The binder covered a surface of strands and loops on a DUF1874 domain-containing protein from Acidithiobacillaceae. The starting design was an 86-residue minibinder. Structures and outcomes here were all model predictions, so experiments might show different effects on binding.

Target sequence: MTIYLFNTAILTDYGTWRLSGPVAVTAVQELLHEGFQSAIGHQTTADYLTEILQLPIPLARIDAHLQVGDRAIVYRLHERQREGHLLSLAELRSTPFSFALLERLI

Starting binder sequence: GVETITFFIPIKELLEEDGEVTARFTETDPAGNETEFQRVFVFDPDADDDDDDDDYYYLQLNLYPDSPPVSLEITLSGDDQFYANV

Modelled complex:
């Protein structure tokens, strides 16, 4: 079973999914500590997540396909993103966010 | 507060042609109350040329719950057997 780190909630196939949260940063750290697959595609986001999770978050642009029993930690920004605009580290630090857990159940 | 919950669904990968995707939601609030609802999305590539050039076509689904749920279950299904209303 694989745990992913996403910056958006993607339902990668038909099935039953559960999104739950907020997940505390300490719980996120524990879930990712034993290994995870990054799907963070922008360096500034990866840098910020490294900072707040105290865990190296690699830049990775992958085409994820979650199997039954796989999970994802989802970094959710609570502010609408402008099309084509990449947030700076300073902007990320000022943007409300939460973590959520996405699970593929069936 | 009330937060937007956003999902992306790779509808072009899930539907190769015209079709419907049904998302059925079960919200659970902090008091343990469950609410069920659904959304149906119709995909017709011939009627909407704006999406033809994308490598990944994602349907953005935004939910605006009246109160923040503690969990949300989503059942995502295709309707290859879409029938006329009977």
């Amino acid at each position: 079973m694989t745990i992913y780190l996403f910056n958006t909630a993607i339902l990668t196939d038909y099935g039953t999914w559960r999104l739950s949260g907020p997940v505390a940063v300490t719980a996120v750290q524990e879930l990712l500590h034993e290994g995870f697959q990054s799907a963070i595609g922008h360096q500034t986001t990866a840098d910020y997540l490294t900072e707040i999770l105290q865990l190296p978050i690699p830049l990775a642009r992958i085409d994820a396909h979650l199997q039954v029993g796989d999970r994802a930690i989802v970094y959710r920004l609570h502010e609408r993103q402008r099309e084509g605009h990449l947030l700076s580290l300073a902007e990320l630090r000022s943007t409300p966010f939460s973590f959520a857990l996405l699970e593929r159940l069936i | 507060g009330v937060e937007t919950i956003t999902f992306f669904i790779p509808i072009k990968e899930l539907l190769e042609e015209d079709g419907e995707v049904t998302a059925r939601f079960t919200e659970t609030d902090p008091a343990g109350n469950e609410t069920e609802f659904q959304r149906v999305f119709v995909f017709d590539p011939d009627a909407d040329d704006d999406d033809d050039d994308d490598d990944y076509y994602y349907l953005q689904l935004n939910l605006y719950p009246d109160s923040p749920p503690v969990s949300l279950e989503i059942t995502l299904s295709g309707d290859d057997q879409f029938y006329a209303n009977v």

The binder's first strand paired with the target's A9 and L11, and its fifth ran along the target from G15 to G21. Binder loop residues lay against the target's T12, D13 and Y14. Each round applied changes to the parent, the best binder so far.

Round 1, L14I+E73Y+L76R, was far inferior to the parent by the score. No reliable pose emerged. Binder L14 had rested on target D13 and Y14, E73 on target R18, and L76 on target L11 and Y14. Putting a charge on that last hydrophobic patch was a plausible cost, though no change was tested alone.

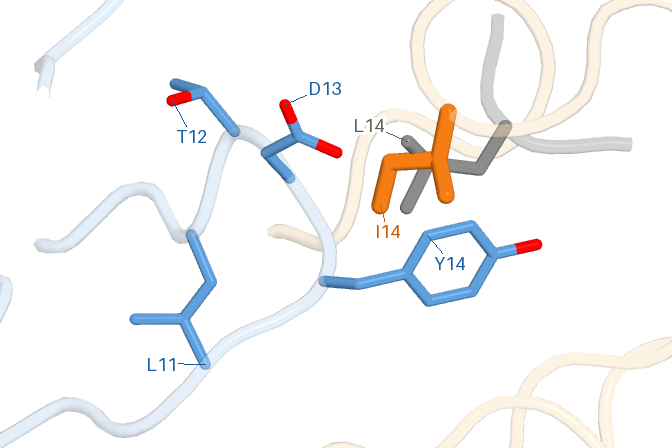
Binder L14I near target L11, T12, D13 and Y14, with the old side chain gray, the new one orange and the target's residues blue. Dashes in these pictures mark polar contacts in a single prediction; only those that persist from model to model count as bonds in the text.

Round 2 tried V70M+E73Y+T75R+L76R, which also proved far inferior, leaving the binder's placement uncertain. All four sat in the fifth strand, where V70 had made a backbone hydrogen bond to target G21 and T75 a hydrogen bond to target T16. The pair shared with round 1, E73Y+L76R, was the natural suspect.

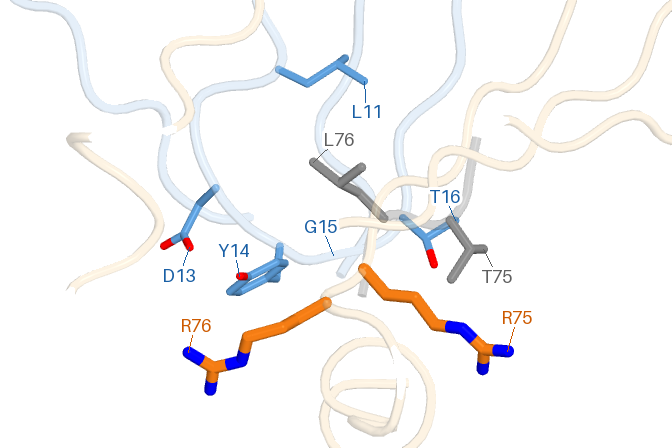
L76R and T75R, overlaid on the parent's pose, near target L11, Y14, G15 and T16.

In round 3, E3L+I9F+P10N+E73M was far inferior by the score, with no dependable pose. Leucine could not supply the side-chain hydrogen bond from binder E3 to target H78, and methionine removed the negative charge beside target R18. Binder I9 and P10, which had touched target L11 and T12, changed shape as well.

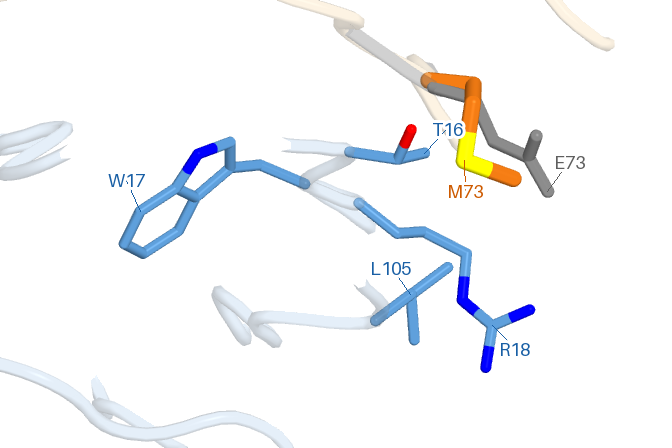
E73M near target T16, W17, R18 and L105.

Round 4's E13D+D18P+Q38T was superior by the score and became the parent. Binder E13, in a loop, had only grazed target H65, and none of the three new residues held a steady target contact. The contacts did not explain the gain.

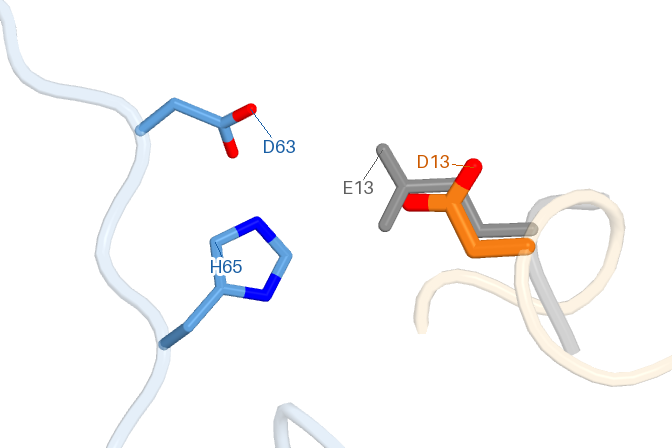
E13D near target D63 and H65.

Round 5 introduced L14I+E20A+V70T+S77E, and the result was inferior. Binder I14 lay against target T12, D13 and Y14 but lacked the leucine's backbone hydrogen bond to Y14. T70 lost the backbone bond to target G21, perhaps loosening that end of the fifth strand. Binder position 20 stayed clear of the target, and 77 remained marginal.

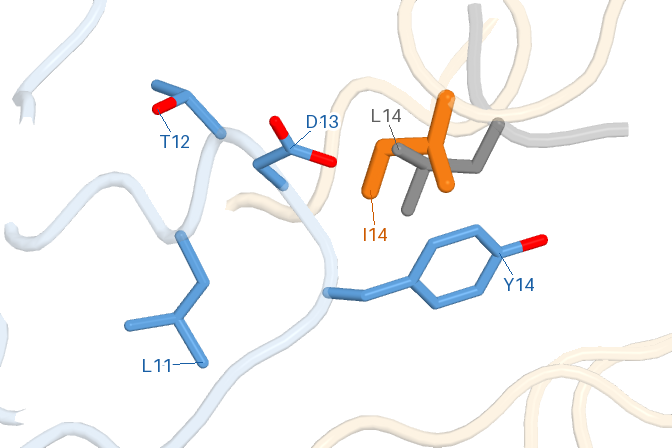
L14I near target L11, T12, D13 and Y14.

F8V+P10D+D55G+S71I, in round 6, was superior by the score and was carried forward. Binder V8 kept its backbone bonds to target A9 and L11 and added packing on target I10. D10 made a new backbone bond to target L11, which proline, lacking an amide hydrogen, cannot donate. I71 kept contact with target R18 but left S20, and G55 made no steady contact. Better strand pairing may have outweighed the loss of binder L14's bond to target Y14 and I74's packing on target W17.

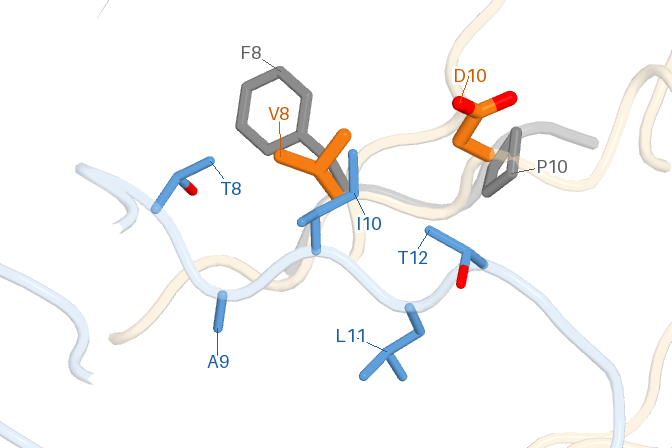
F8V and P10D near target T8, A9, I10, L11 and T12.

With V8M+I74L+S77F+G78L, round 7 came out far inferior. Binder M8 and L74 preserved their backbone bonds, F77 remained marginal, and L78 gained packing on target Y14. However, M8 no longer packed on target T8, binder I5 left target L19 and R76, and binder D10 left target I10. Replacing two β-branched residues, which favor strands, may have unsettled the fit.

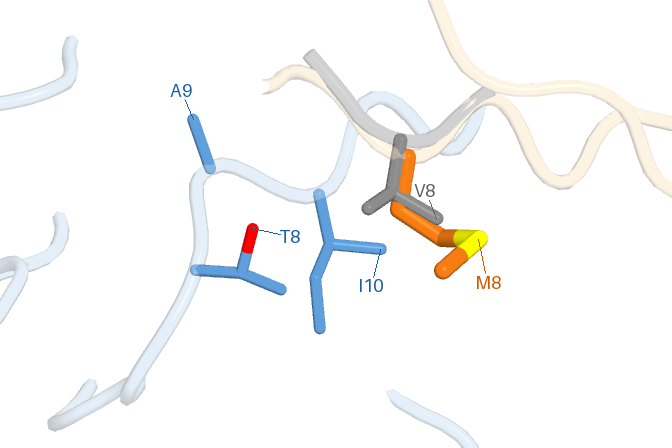
V8M near target T8, A9 and I10.

Round 8 tested T6D+L14I+Y64D, which was superior by the score and replaced the parent. The changed positions behaved much as before: binder D6 skimmed target T8 and A9, I14 lay on target D13 and Y14, and D64 had no steady contact. Nearby, binder D13 gained a hydrogen bond and packing with target H65, and binder I11 reached target T12, although D10 left target I10. The loop may have seated better, but L14I had also appeared in two inferior variants and could not be credited alone.

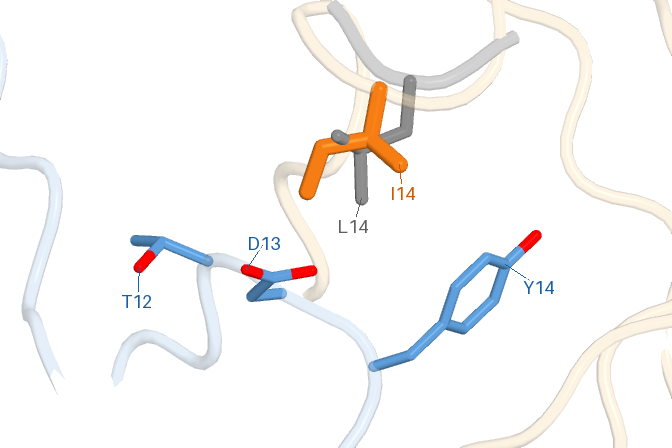
L14I near target T12, D13 and Y14.

Round 9, D6E+D10L+D13E, was inferior to this parent. Binder L10 packed on target I10 but gave up the backbone bond to target L11. The longer E13 lost target H65, while E6 stayed peripheral. New polar contacts, including a salt bridge from binder K12 to target D63, apparently did not compensate.

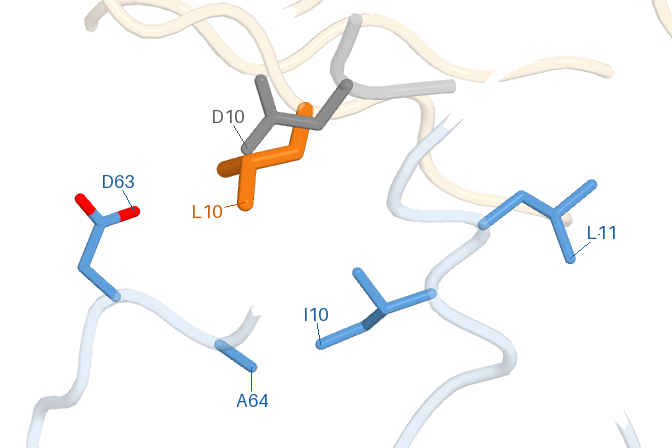
D10L near target I10, L11, D63 and A64.

The score put round 10's I14A+V21T+T75I+L76E far below the parent, and no trustworthy pose was found. Binder I14, V21 and L76 had all packed on target Y14, so making them smaller, polar and charged, respectively, probably stripped its hydrophobic cover. I75 also lacked the hydroxyl suited to bonding with target T16.

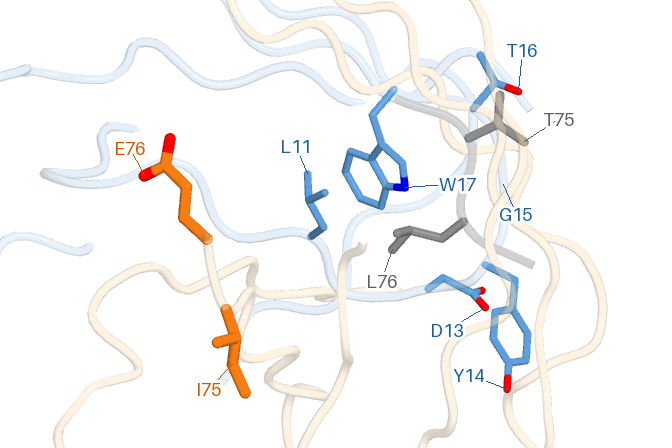
L76E and T75I, overlaid on the parent's pose, near target L11, Y14, G15 and T16.

In round 11, I9Y+Q60Y+E73D+I74W was far inferior, and the pose was unresolved. Binder I9 and I74 had both packed on target L11, where two large aromatic rings may not have fitted. D73 kept the charge that had faced target R18 but shortened its reach. Binder Q60 had merely brushed target R80.

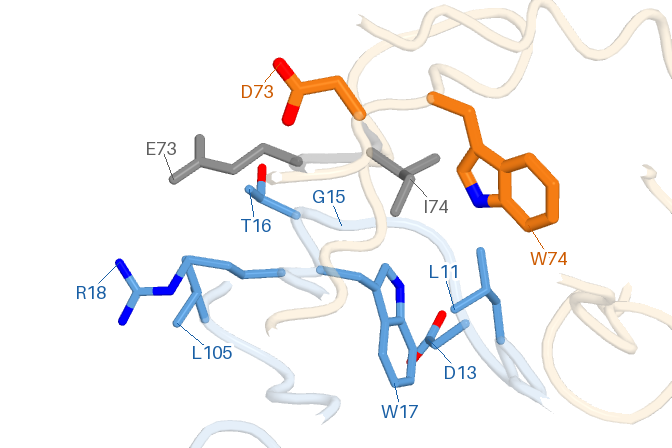
I74W and E73D, overlaid on the parent's pose, near target L11, T16, W17 and R18.

Round 12 brought I9K+D10E+V21Q+L76K, far inferior by the score and without a credible pose. Lysines replaced two binder residues that had covered target L11, and glutamine replaced a valine on target Y14. Burying such groups without polar partners is costly, which probably mattered more than lengthening the acid at binder position 10.

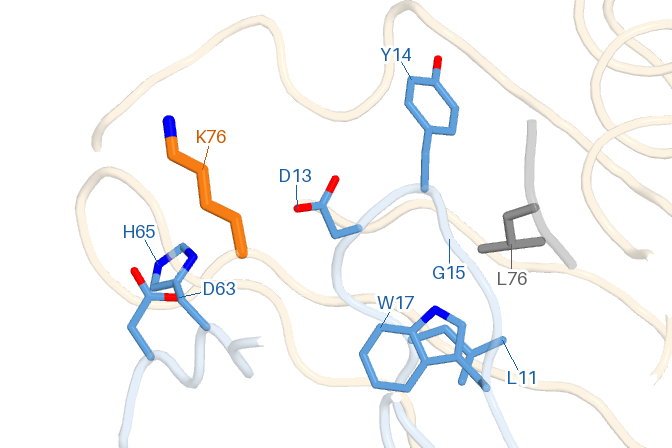
L76K, overlaid on the parent's pose, near target L11, D13, Y14 and G15.

F7R+I71L+G78A+F82Y made round 13 far inferior too, with no settled placement. Binder F7 had spanned target A9, L11 and L19, a nonpolar patch ill suited to arginine. The milder changes, at binder 71 beside target R18 and at 78 and 82 beside target Y14, could also have contributed.

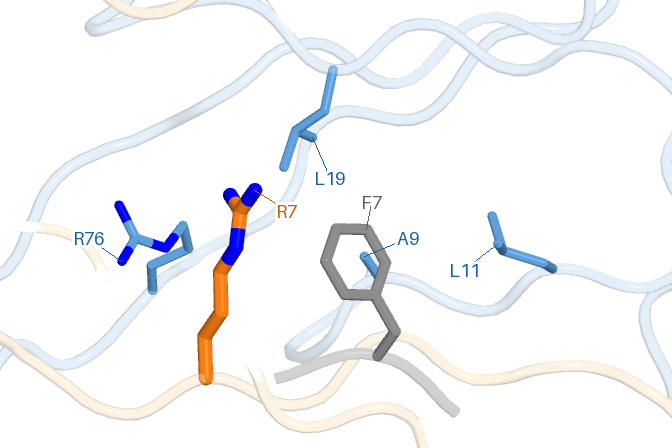
F7R, overlaid on the parent's pose, near target A9, L11, L19 and R76.

For round 14, E3T+D10Y+Q60E was far inferior by the score. Binder Y10 lost the backbone bond to target L11 and only skimmed that stretch. Binder V8 left target I10, and binder I11 left target T12 and D13, suggesting that the segment had lifted. T3 and E60 lost contacts that were already faint.

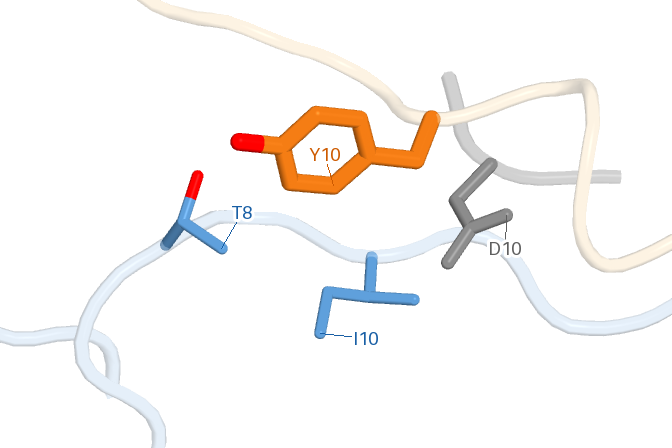
D10Y near target T8 and I10, with the parent laid onto the new pose.

Round 15 combined V21A+V70T+F82L and was inferior. Binder A21 hardly reached target Y14, L82 had no steady contact where phenylalanine had packed on that ring, and binder L76 left target L11. T70 retained its bond to target G21 this time, so thinner packing around the tyrosine seemed the likelier cause.

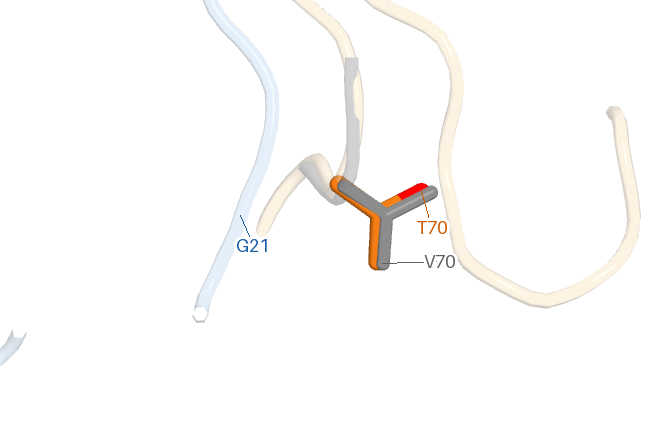
V70T near target G21.

L15I+D53F+E73A+S77K, in round 16, was far inferior by the score and yielded no convincing pose. Alanine removed most of the binder side chain that had lain on target R18. Any relief of repulsion between binder D53 and target E83 was evidently not enough. Binder L15 and S77 had been only at the fringe of target Y14.

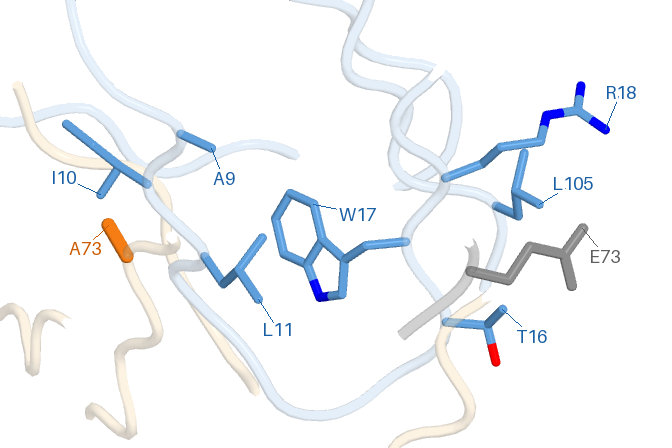
E73A, overlaid on the parent's pose, near target T16, W17 and R18.

Round 17's I5E+D10Q+I71H+E73Q was far inferior to the parent. The pose shifted: binder E5 lost the isoleucine's packing on target L19 and R76, and F7 moved from target A9 and L11 to R76. Q10 made backbone bonds to target A9 and L11, and binder K12 to L11, suggesting that the first strand had slipped in register. Binder H71 lay on target R18 and S20, while Q73 moved from R18 to T16.

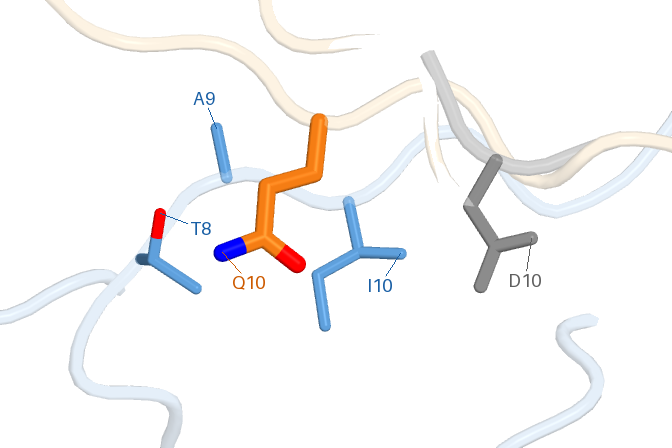
D10Q near target T8, A9 and I10, with the parent laid onto the new pose.

In round 18, E3K+D6S+I14H ranked as far inferior. Binder H14 kept its packing and added hydrogen bonds to target D13 and the backbone of target T12, but binder I9 left target L11. K3 and S6 remained marginal. Those extra bonds may have cost hydrophobic fit, though the contacts did not explain so large a drop.

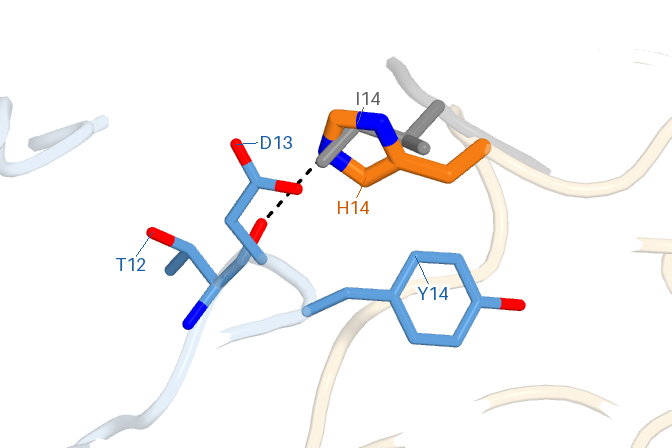
I14H near target T12, D13 and Y14.

Round 19, I11M+F82M+N85D, was inferior by the score. Binder M11 held target D13 and Y14 but lost T12, and M82 did not replace the phenylalanine's packing on target Y14. Binder V21 also left that tyrosine, I74 left target W17, and D85 made no steady contact. Flexible methionines probably supported this cluster less well.

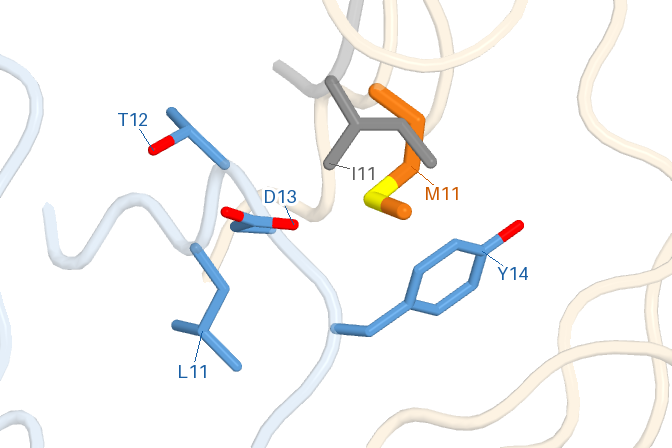
I11M near target L11, T12, D13 and Y14.

The best design was the parent from round 8, carrying T6D+F8V+P10D+E13D+L14I+D18P+Q38T+D55G+Y64D+S71I. It was far superior to the start by the score, with a confidently predicted interface.

Final binder sequence: GVETIDFVIDIKDILEEPGEVTARFTETDPAGNETEFTRVFVFDPDADDDDDDDGYYYLQLNLDPDSPPVILEITLSGDDQFYANV

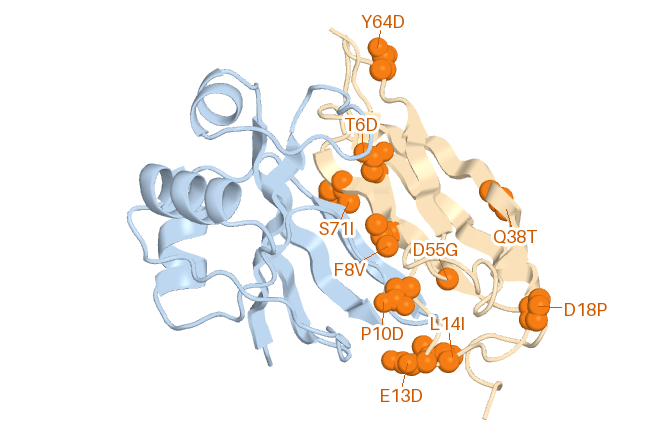
The final complex, with the target pale blue, the binder pale orange and side chains that differ from the start as orange spheres.

The predictions favored two paired binder strands: V8 and D10 bonded to the backbone of target A9 and L11, and V70, L72, I74 and L76 to target G21, L19, W17 and G15. They also favored hydrophobic cover, with binder I5 and F7 on target L19, F7, I9, I74 and L76 on target L11, and I11, I14, V21, L76 and F82 on target Y14. The preferred polar side chains were binder D13 at target H65, T75 at target T16 and E73 beside target R18.

Because changes came in groups, these preferences were inferences. The predictions argued against charges at binder 5, 7, 9 and 76, larger rings at 9 and 74, bulky residues at 10, replacing E73, and thinning the cover on target Y14. They favored keeping the strand pairing and hydrophobic fit over adding hydrogen bonds or salt bridges at their expense.